Reshaping a nanobody against a SET domain methyltransferase

The surface covered by this nanobody lay across helices, strands and loops of a SET domain-containing protein-lysine N-methyltransferase from Bacteroidota. It was rich in aromatic side chains, with aliphatic and charged residues scattered among them. All structures here were computed, so every effect on binding is a prediction rather than a measurement.

Target sequence: MVILPFLEIAQSPIHGRGVFATEDIEEGTLIEFSPLIILPSSERGILQSSKLYDYYFEWSESQIAVGLGYLSIYNHASPANCYWERLEDKQAMRVISQSFISMGEELTIDYMTGDKALEKLWFDAKKK

Starting nanobody: QVQLVESGGGLVQAGGSLRLSCVVSGSIFRFNVMGWYRQAPGKQRELVAAIDSYGETGYVDSVKGRFTISKDNAKKTVYLQMNSLKPEDTADYFCNLKRLGFGNVHVWGQGTQVTVSS

Predicted starting complex, target first:
Amino acid sequence: MVILPFLEIAQSPIHGRGVFATEDIEEGTLIEFSPLIILPSSERGILQSSKLYDYYFEWSESQIAVGLGYLSIYNHASPANCYWERLEDKQAMRVISQSFISMGEELTIDYMTGDKALEKLWFDAKKK
Amino acid sequence: QVQLVESGGGLVQAGGSLRLSCVVSGSIFRFNVMGWYRQAPGKQRELVAAIDSYGETGYVDSVKGRFTISKDNAKKTVYLQMNSLKPEDTADYFCNLKRLGFGNVHVWGQGTQVTVSS
């Protein structure tokens, strides 16, 4: 498990805290590879009644998860300069840059990835 | 627990207008998308319009220029202004709230019927 040493947590103009680059980061760089705490979905109600309601992941049909490292801190942008990758066999996630990131930029993830109807809708709106 | 309550549906003649409202209660995610979906008899439920936490909007082609989605954050309400209504707009209209990114969590309203007579 690894976190790139060129990151800092700071207040974000997007929302709350965010993850920021402290040096230039090339496209295709492994930003972090961090574990999750896996829970049965029967515990969803507990997380939803806590501050974690806005931080936990739906993991599988029967499981939810709490991400470690910075996994739940990246804010949404479209387009985004990073993406999440799930590694179910390792109970972990990677964050990988998908464009060049300049020192001082916020690292972001496109939260809409995987919803084909919304992806198409936003793509068409931005082409206008 | 998030709940959604729609209102504003009804019977209207072609060319008319309706405004749908969706009132949100409970805890709201830091990033979400709210939308209006519709389901005509014998058809699958389809997305009509959506608005995200940042105020960005999108519409399907069949309603562009006729429908407008908007939010009033103080009232926790999302609106769909429907103008120049056509008989093919007849459907049950459903408000939806999605938490995205962390795995989809969907909340649906009960629906409000819109009937457009020719």

Numbering is sequential along each chain, and residues belong to the nanobody unless marked as the target's. At the outset, the first binding loop, CDR1, lay against target Y53, D54 and H76. CDR2 reached target M112 and W122, while CDR3 covered target Y56 to E58, W84 and Y111. Each step was compared with the parent sequence, meaning the best design up to that point.

The first step combined R30->N, F31->L, V33->I and R99->N, and was predicted to diminish binding sharply. In the parent, R30 and R99 had hydrogen-bonded to the backbone of target S72 and Y56, respectively. Asparagine may have been too short to do likewise, but the variant could not be placed reliably, leaving the cause open.

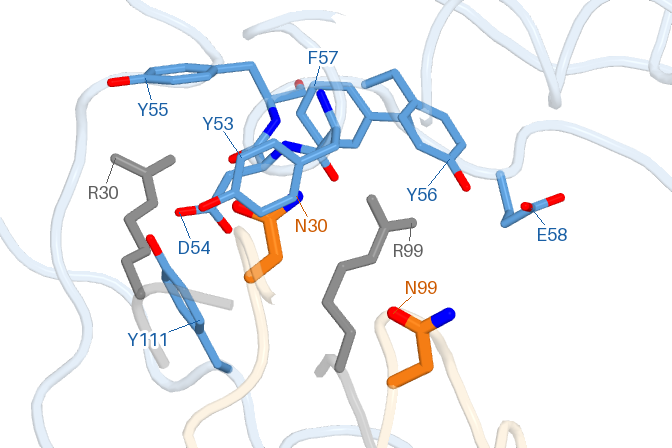
R30->N and R99->N overlaid on the parent's pose, with old side chains gray, new ones orange, and target residues, including Y53 to E58, blue. These views use one predicted model apiece and draw its polar contacts as dashes; the text goes by what most predictions agree on, which may be fewer bonds.

Next came F31->V, T57->Q, G103->M and W105 in place of valine (V105->W), together predicted to boost binding. V31 kept the phenylalanine's contacts with target H76, Y111 and M112, and position 57 stayed peripheral. In CDR3, M103 lay along target E58, W59 and S60, where glycine had offered almost nothing, while W105 reached beyond target E58 to R44 and Q48. This added coverage plausibly outweighed the loss of some hydrogen bonds to the target's backbone. All four replacements entered the parent sequence.

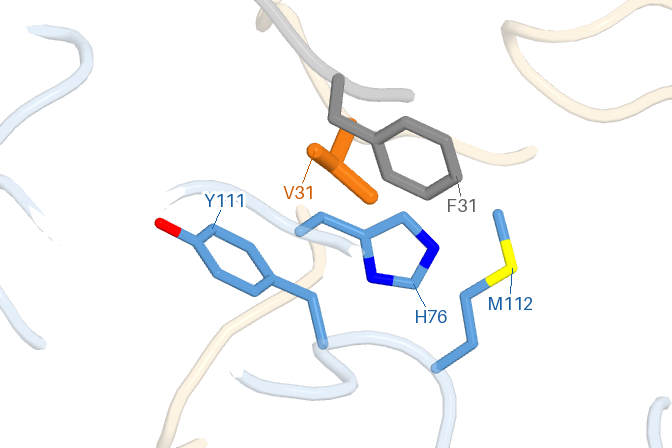
F31->V beside target H76, Y111 and M112.

With S53->N and L100->N, the nanobody was predicted to bind far more weakly, and no dependable pose emerged. S53 had only grazed target M112, whereas L100 had rested against target Y111 and M112. A polar amide on that hydrophobic patch was the likelier problem, although neither replacement was tested alone.

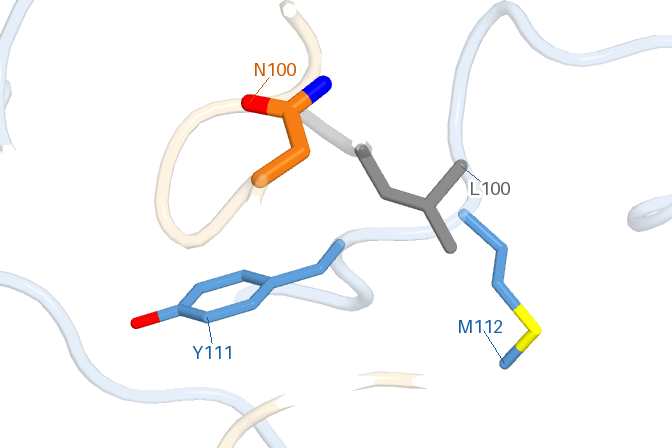
L100->N beside target Y111 and M112.

The single replacement F102->V left predicted binding about the same. Valine lost the ring's contact with target W59 but still met target F57, W84, R86 and M93. A smaller hydrophobic group apparently sufficed there, but with no clear gain the parent kept F102.

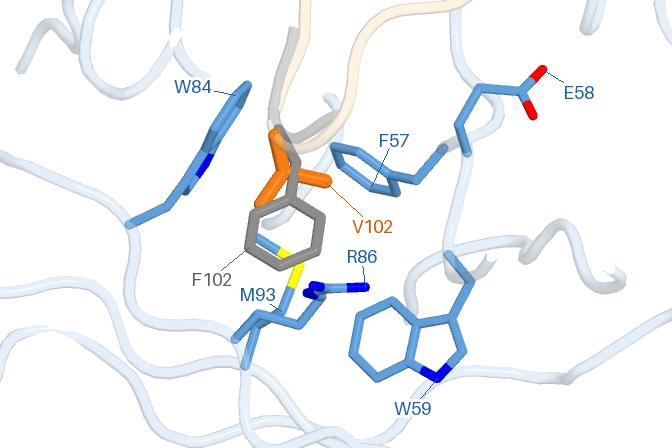
F102->V among target F57, W59, W84, R86 and M93.

D52->L, R99->H, L100->F and G101->T were jointly predicted to diminish binding greatly. The set altered D52's seat on target M112 and W122, along with the CDR3 stretch that bonded to the backbone of target Y53 and Y56 and covered target Y111. Without a trustworthy model of the complex, the loss could not be traced further.

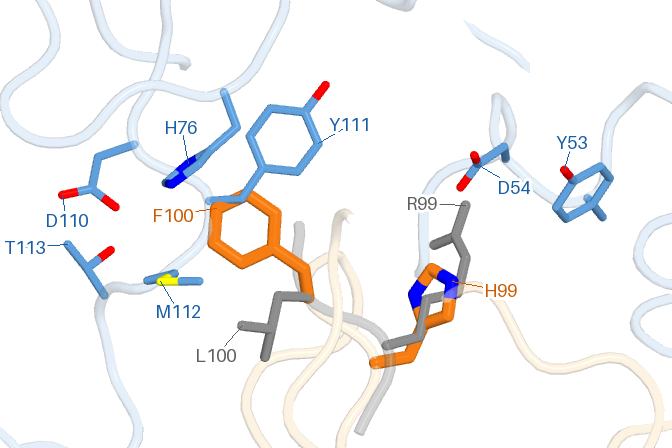
R99->H and L100->F overlaid on the parent's pose, near target Y53, D54, Y111 and M112.

G101->Y alone gave a nanobody predicted to bind much more weakly. Glycine had merely brushed target W84 and Y111, and tyrosine pressed against both and against target F57. Elsewhere, S27 lost its hydrogen bond to target Q48, and Y54 left target M112. The ring may have crowded the interface, or the loop may have needed glycine's flexibility. Added contact did not guarantee a better design.

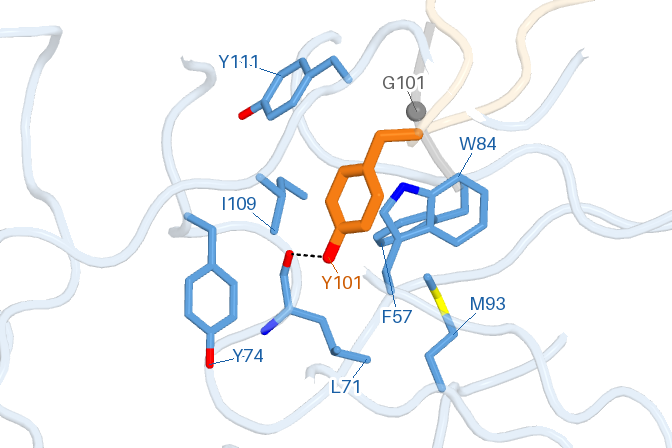
G101->Y among target F57, W84 and Y111.

The reversions M103->G and W105->V were predicted to diminish binding severely. G103 made no lasting contact, V105 retained only target E58, and the nanobody shifted on the surface. Because V31 and Q57 were still present, this step showed that the parent depended on the larger CDR3 pair, without separating the roles of its members.

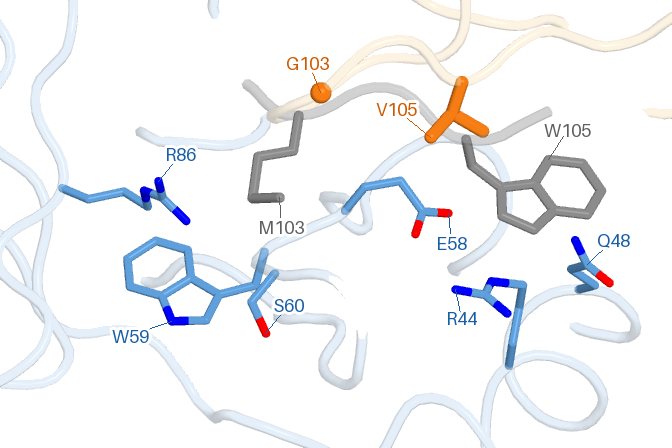
M103->G and W105->V near target R44, Q48, E58, W59 and S60.

A variant carrying R30->Y and G101->N was predicted to bind far more weakly and had no reliable placement. R30 had hydrogen-bonded to target H15 and Y111, which a rigid tyrosine might not manage. However, losing the glycine at 101 could also have explained the result.

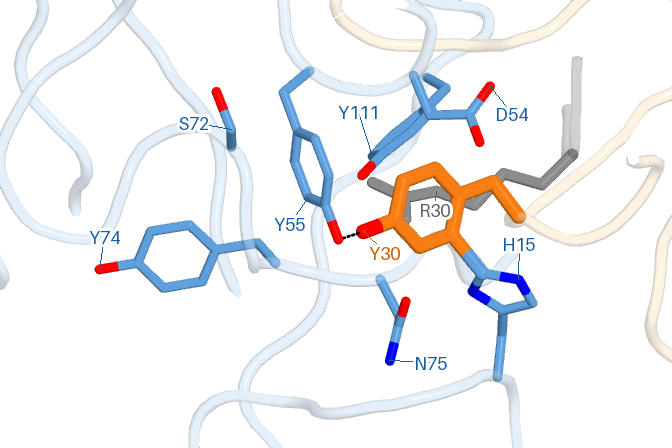
R30->Y near target H15, D54 and Y111.

The next step, V33->D, G58->Y, Y59->W and G101->Y, was predicted to diminish binding heavily. Its pose was uncertain. It included the tyrosine at 101 that had been costly alone, and put a charge where V33 had touched hydrophobic target L118. The effects of the rings at 58 and 59 could not be separated from these.

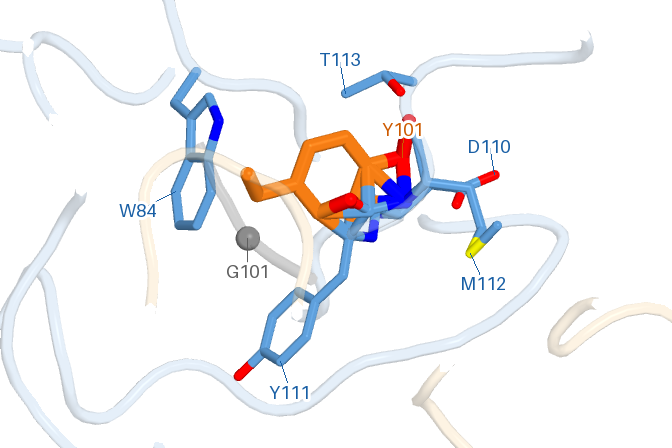
G101->Y near target W84, Y111 and M112.

D52->T, Y54->G, G101->K and F102->Y were predicted to diminish binding, though less drastically. T52 and Y102 kept their predecessors' partners, and K101 gained hydrogen bonds to target Y111 and the backbone of target E58. Removing the Y54 ring, however, gave up packing on target H76 and M112, and R30 lost its bond to target Y111. Those losses may have outweighed the gains, and the parent stayed unchanged.

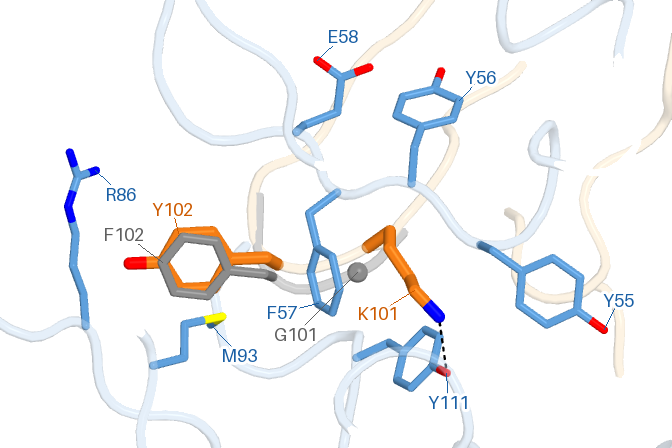
G101->K and F102->Y near target F57, E58, R86, M93 and Y111.

With K98->V and N104->S, the nanobody was predicted to bind more tightly. Valine surrendered the lysine's salt bridge to target D115 and settled against target L118. That aspartate found new hydrogen-bond partners in H106 and in S104, whose predecessor had hardly met the target. Farther away, Y59 and K64 bonded to the backbone of target A125 and K127, respectively. The pair seemed to add hydrophobic packing while keeping the charge satisfied, and both replacements were carried forward.

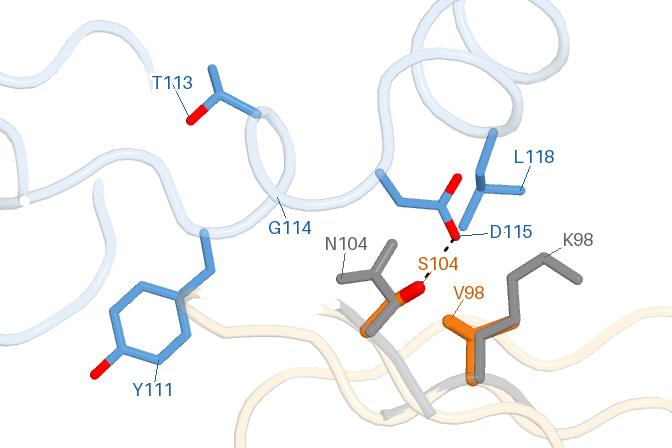
K98->V and N104->S near target Y111, D115 and L118.

F29->S by itself was predicted to diminish binding steeply. The phenylalanine had lain against target Q48 and Y53, whereas serine only skimmed target Y53 and D54. Y59 also lost its backbone bond to target A125. New hydrogen bonds from R30 did not compensate, suggesting that covering the target's tyrosine with a ring mattered more.

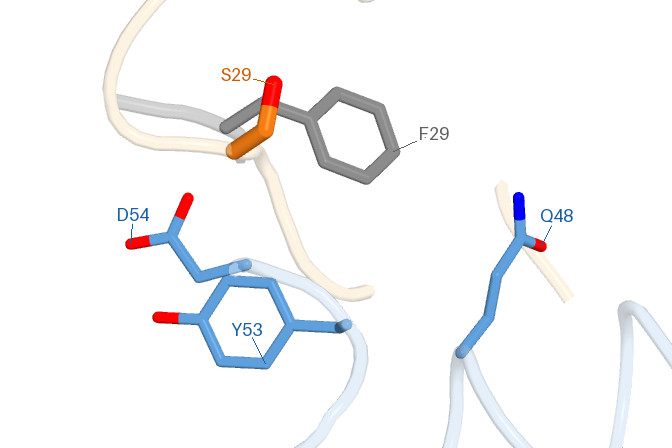
F29->S beside target Q48, Y53 and D54.

G58->A was predicted to leave binding essentially unchanged. The added methyl group turned glancing contact with target W122, A125 and K126 into packing, while K64 lost its bond to target K127. These changes may have cancelled, and glycine was retained.

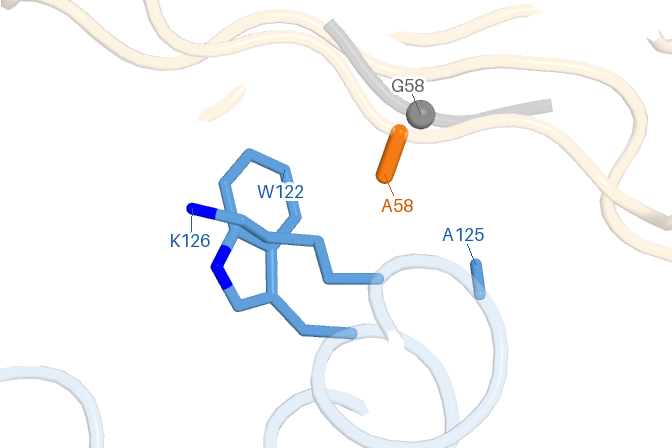
G58->A beside target W122, A125 and K126.

After I28->S, Y54->K, Y59->R and R99->H, the nanobody was predicted to bind much more weakly. Position 28 stayed marginal, but K54 left target H76 for target I14 and A77, and R59 lacked the backbone bond to target A125. H99 still bonded to target Y56 and added a bond to target E58, but no longer reached the backbone of target Y53. Any of these losses could have contributed.

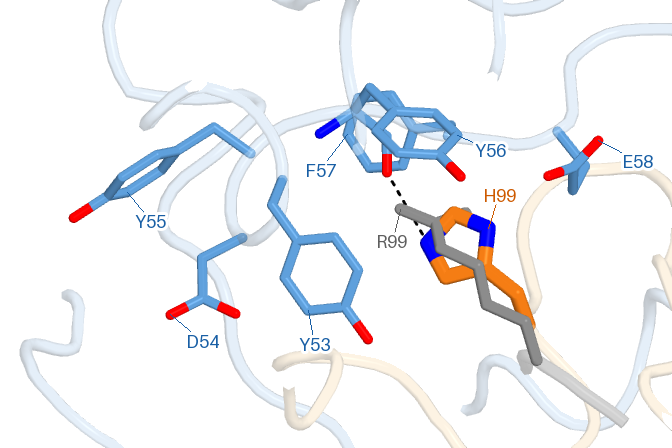
R99->H beside target Y53 to E58.

The reversion Q57->T made no appreciable difference to predicted binding. Both side chains sat at the fringe of target W122 and K126, suggesting that this position had contributed little to the gain in the second step. The parent kept Q57.

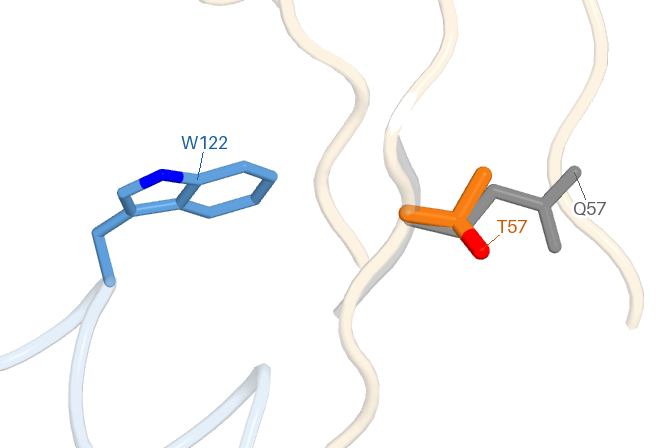
Q57->T near target W122.

A50->L was predicted to boost binding. Alanine had touched only target W122, while leucine spanned target L118, L121 and W122, and framework residue L47 regained contact with target L121. The longer hydrophobic side chain probably filled spare room against this helical face. L50 joined the parent sequence.

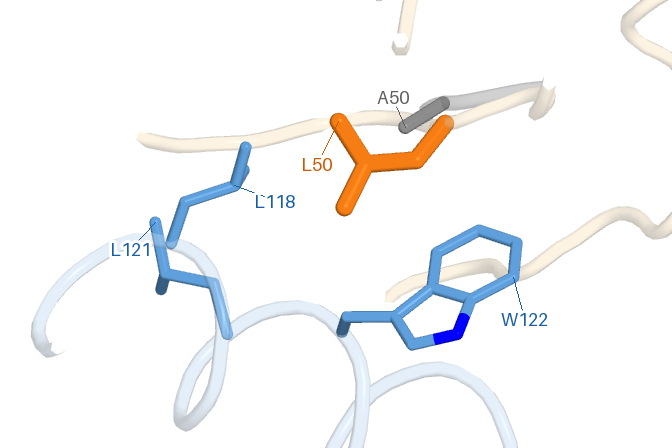
A50->L beside target L118, L121 and W122.

Together, F29->N, V33->Q, D52->G and S104->D were predicted to diminish binding sharply. The pose moved, with N29 trading packing on target Y53 for a hydrogen bond to target H15, and Q33 trading target L118 for a bond to target W122. G52 kept little contact. D104 no longer engaged target D115, plausibly because the negative charges repelled each other.

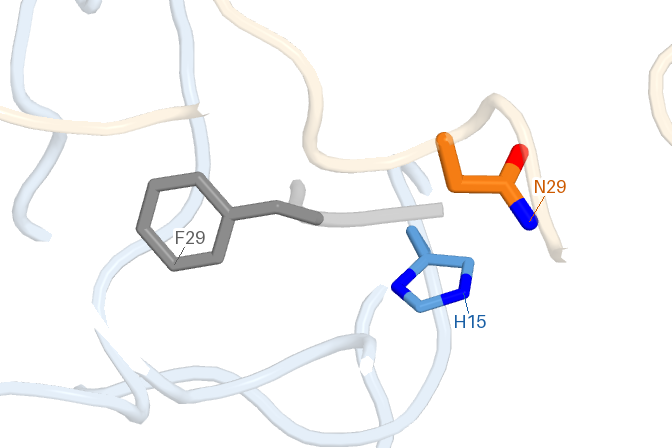
F29->N beside target H15, with the parent overlaid on the new pose.

S27->I, R99->V, F102->L and W105->L yielded a variant predicted to bind far more weakly. I27 lost the hydrogen bond to target Q48, V99 had no stable contact, and L105 fell short of target R44 and Q48. L102 retained most of its partners. Since valine had been tolerated at 102, the other replacements were the likelier causes.

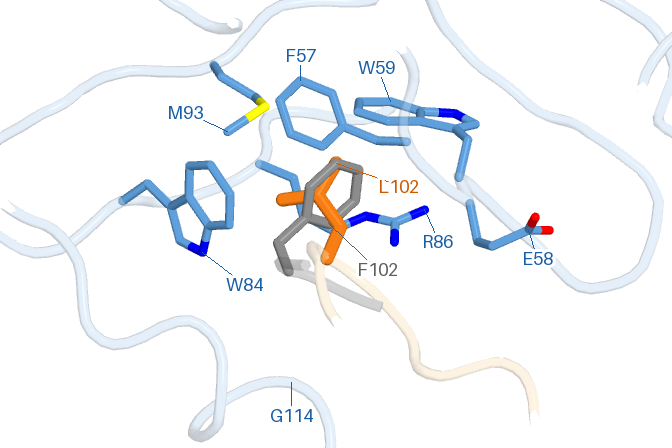
F102->L among target F57, W59, W84, R86 and M93.

The best design was therefore the parent sequence established by A50->L, which also carried F31->V, T57->Q, K98->V, G103->M, N104->S and V105->W. Its interface was modelled with confidence, and it was predicted to bind far more tightly than the starting nanobody.

Final nanobody: QVQLVESGGGLVQAGGSLRLSCVVSGSIFRVNVMGWYRQAPGKQRELVALIDSYGEQGYVDSVKGRFTISKDNAKKTVYLQMNSLKPEDTADYFCNLVRLGFMSWHVWGQGTQVTVSS

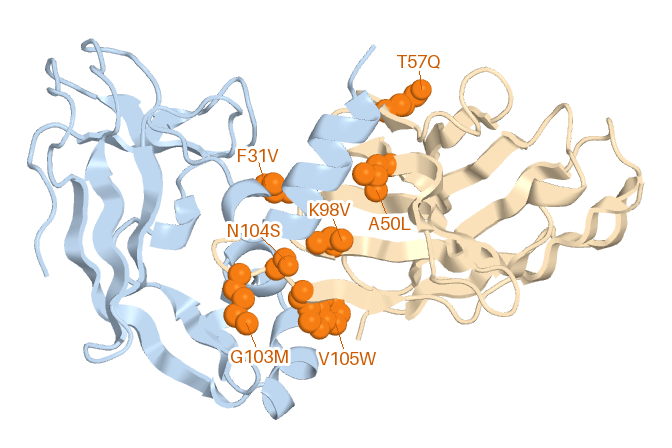
The whole final complex, with the target pale blue, the nanobody pale orange, and side chains that differ from the start as orange spheres.

Against this target, the predictions favored broad hydrophobic coverage supported by well-placed hydrogen bonds. The clearest preferences were phenylalanine at 29 against target Y53, leucine at 50 against target L118, L121 and W122, and the large M103 and W105 pair around target E58. A small hydrophobic residue at 98 together with serine at 104 suited target L118 and D115.

The predictions also supported keeping the long hydrogen-bond donors R30 and R99, the Y54 ring on target H76, and nonpolar V33 and L100, although these were only ever changed in combination. Positions 57, 58 and 102 tolerated the modest single replacements tried. The changes to avoid were a bulky ring in place of G101, shrinking 29 or the pair at 103 and 105, and, less certainly, putting polar groups on the hydrophobic patches or an acid beside target D115.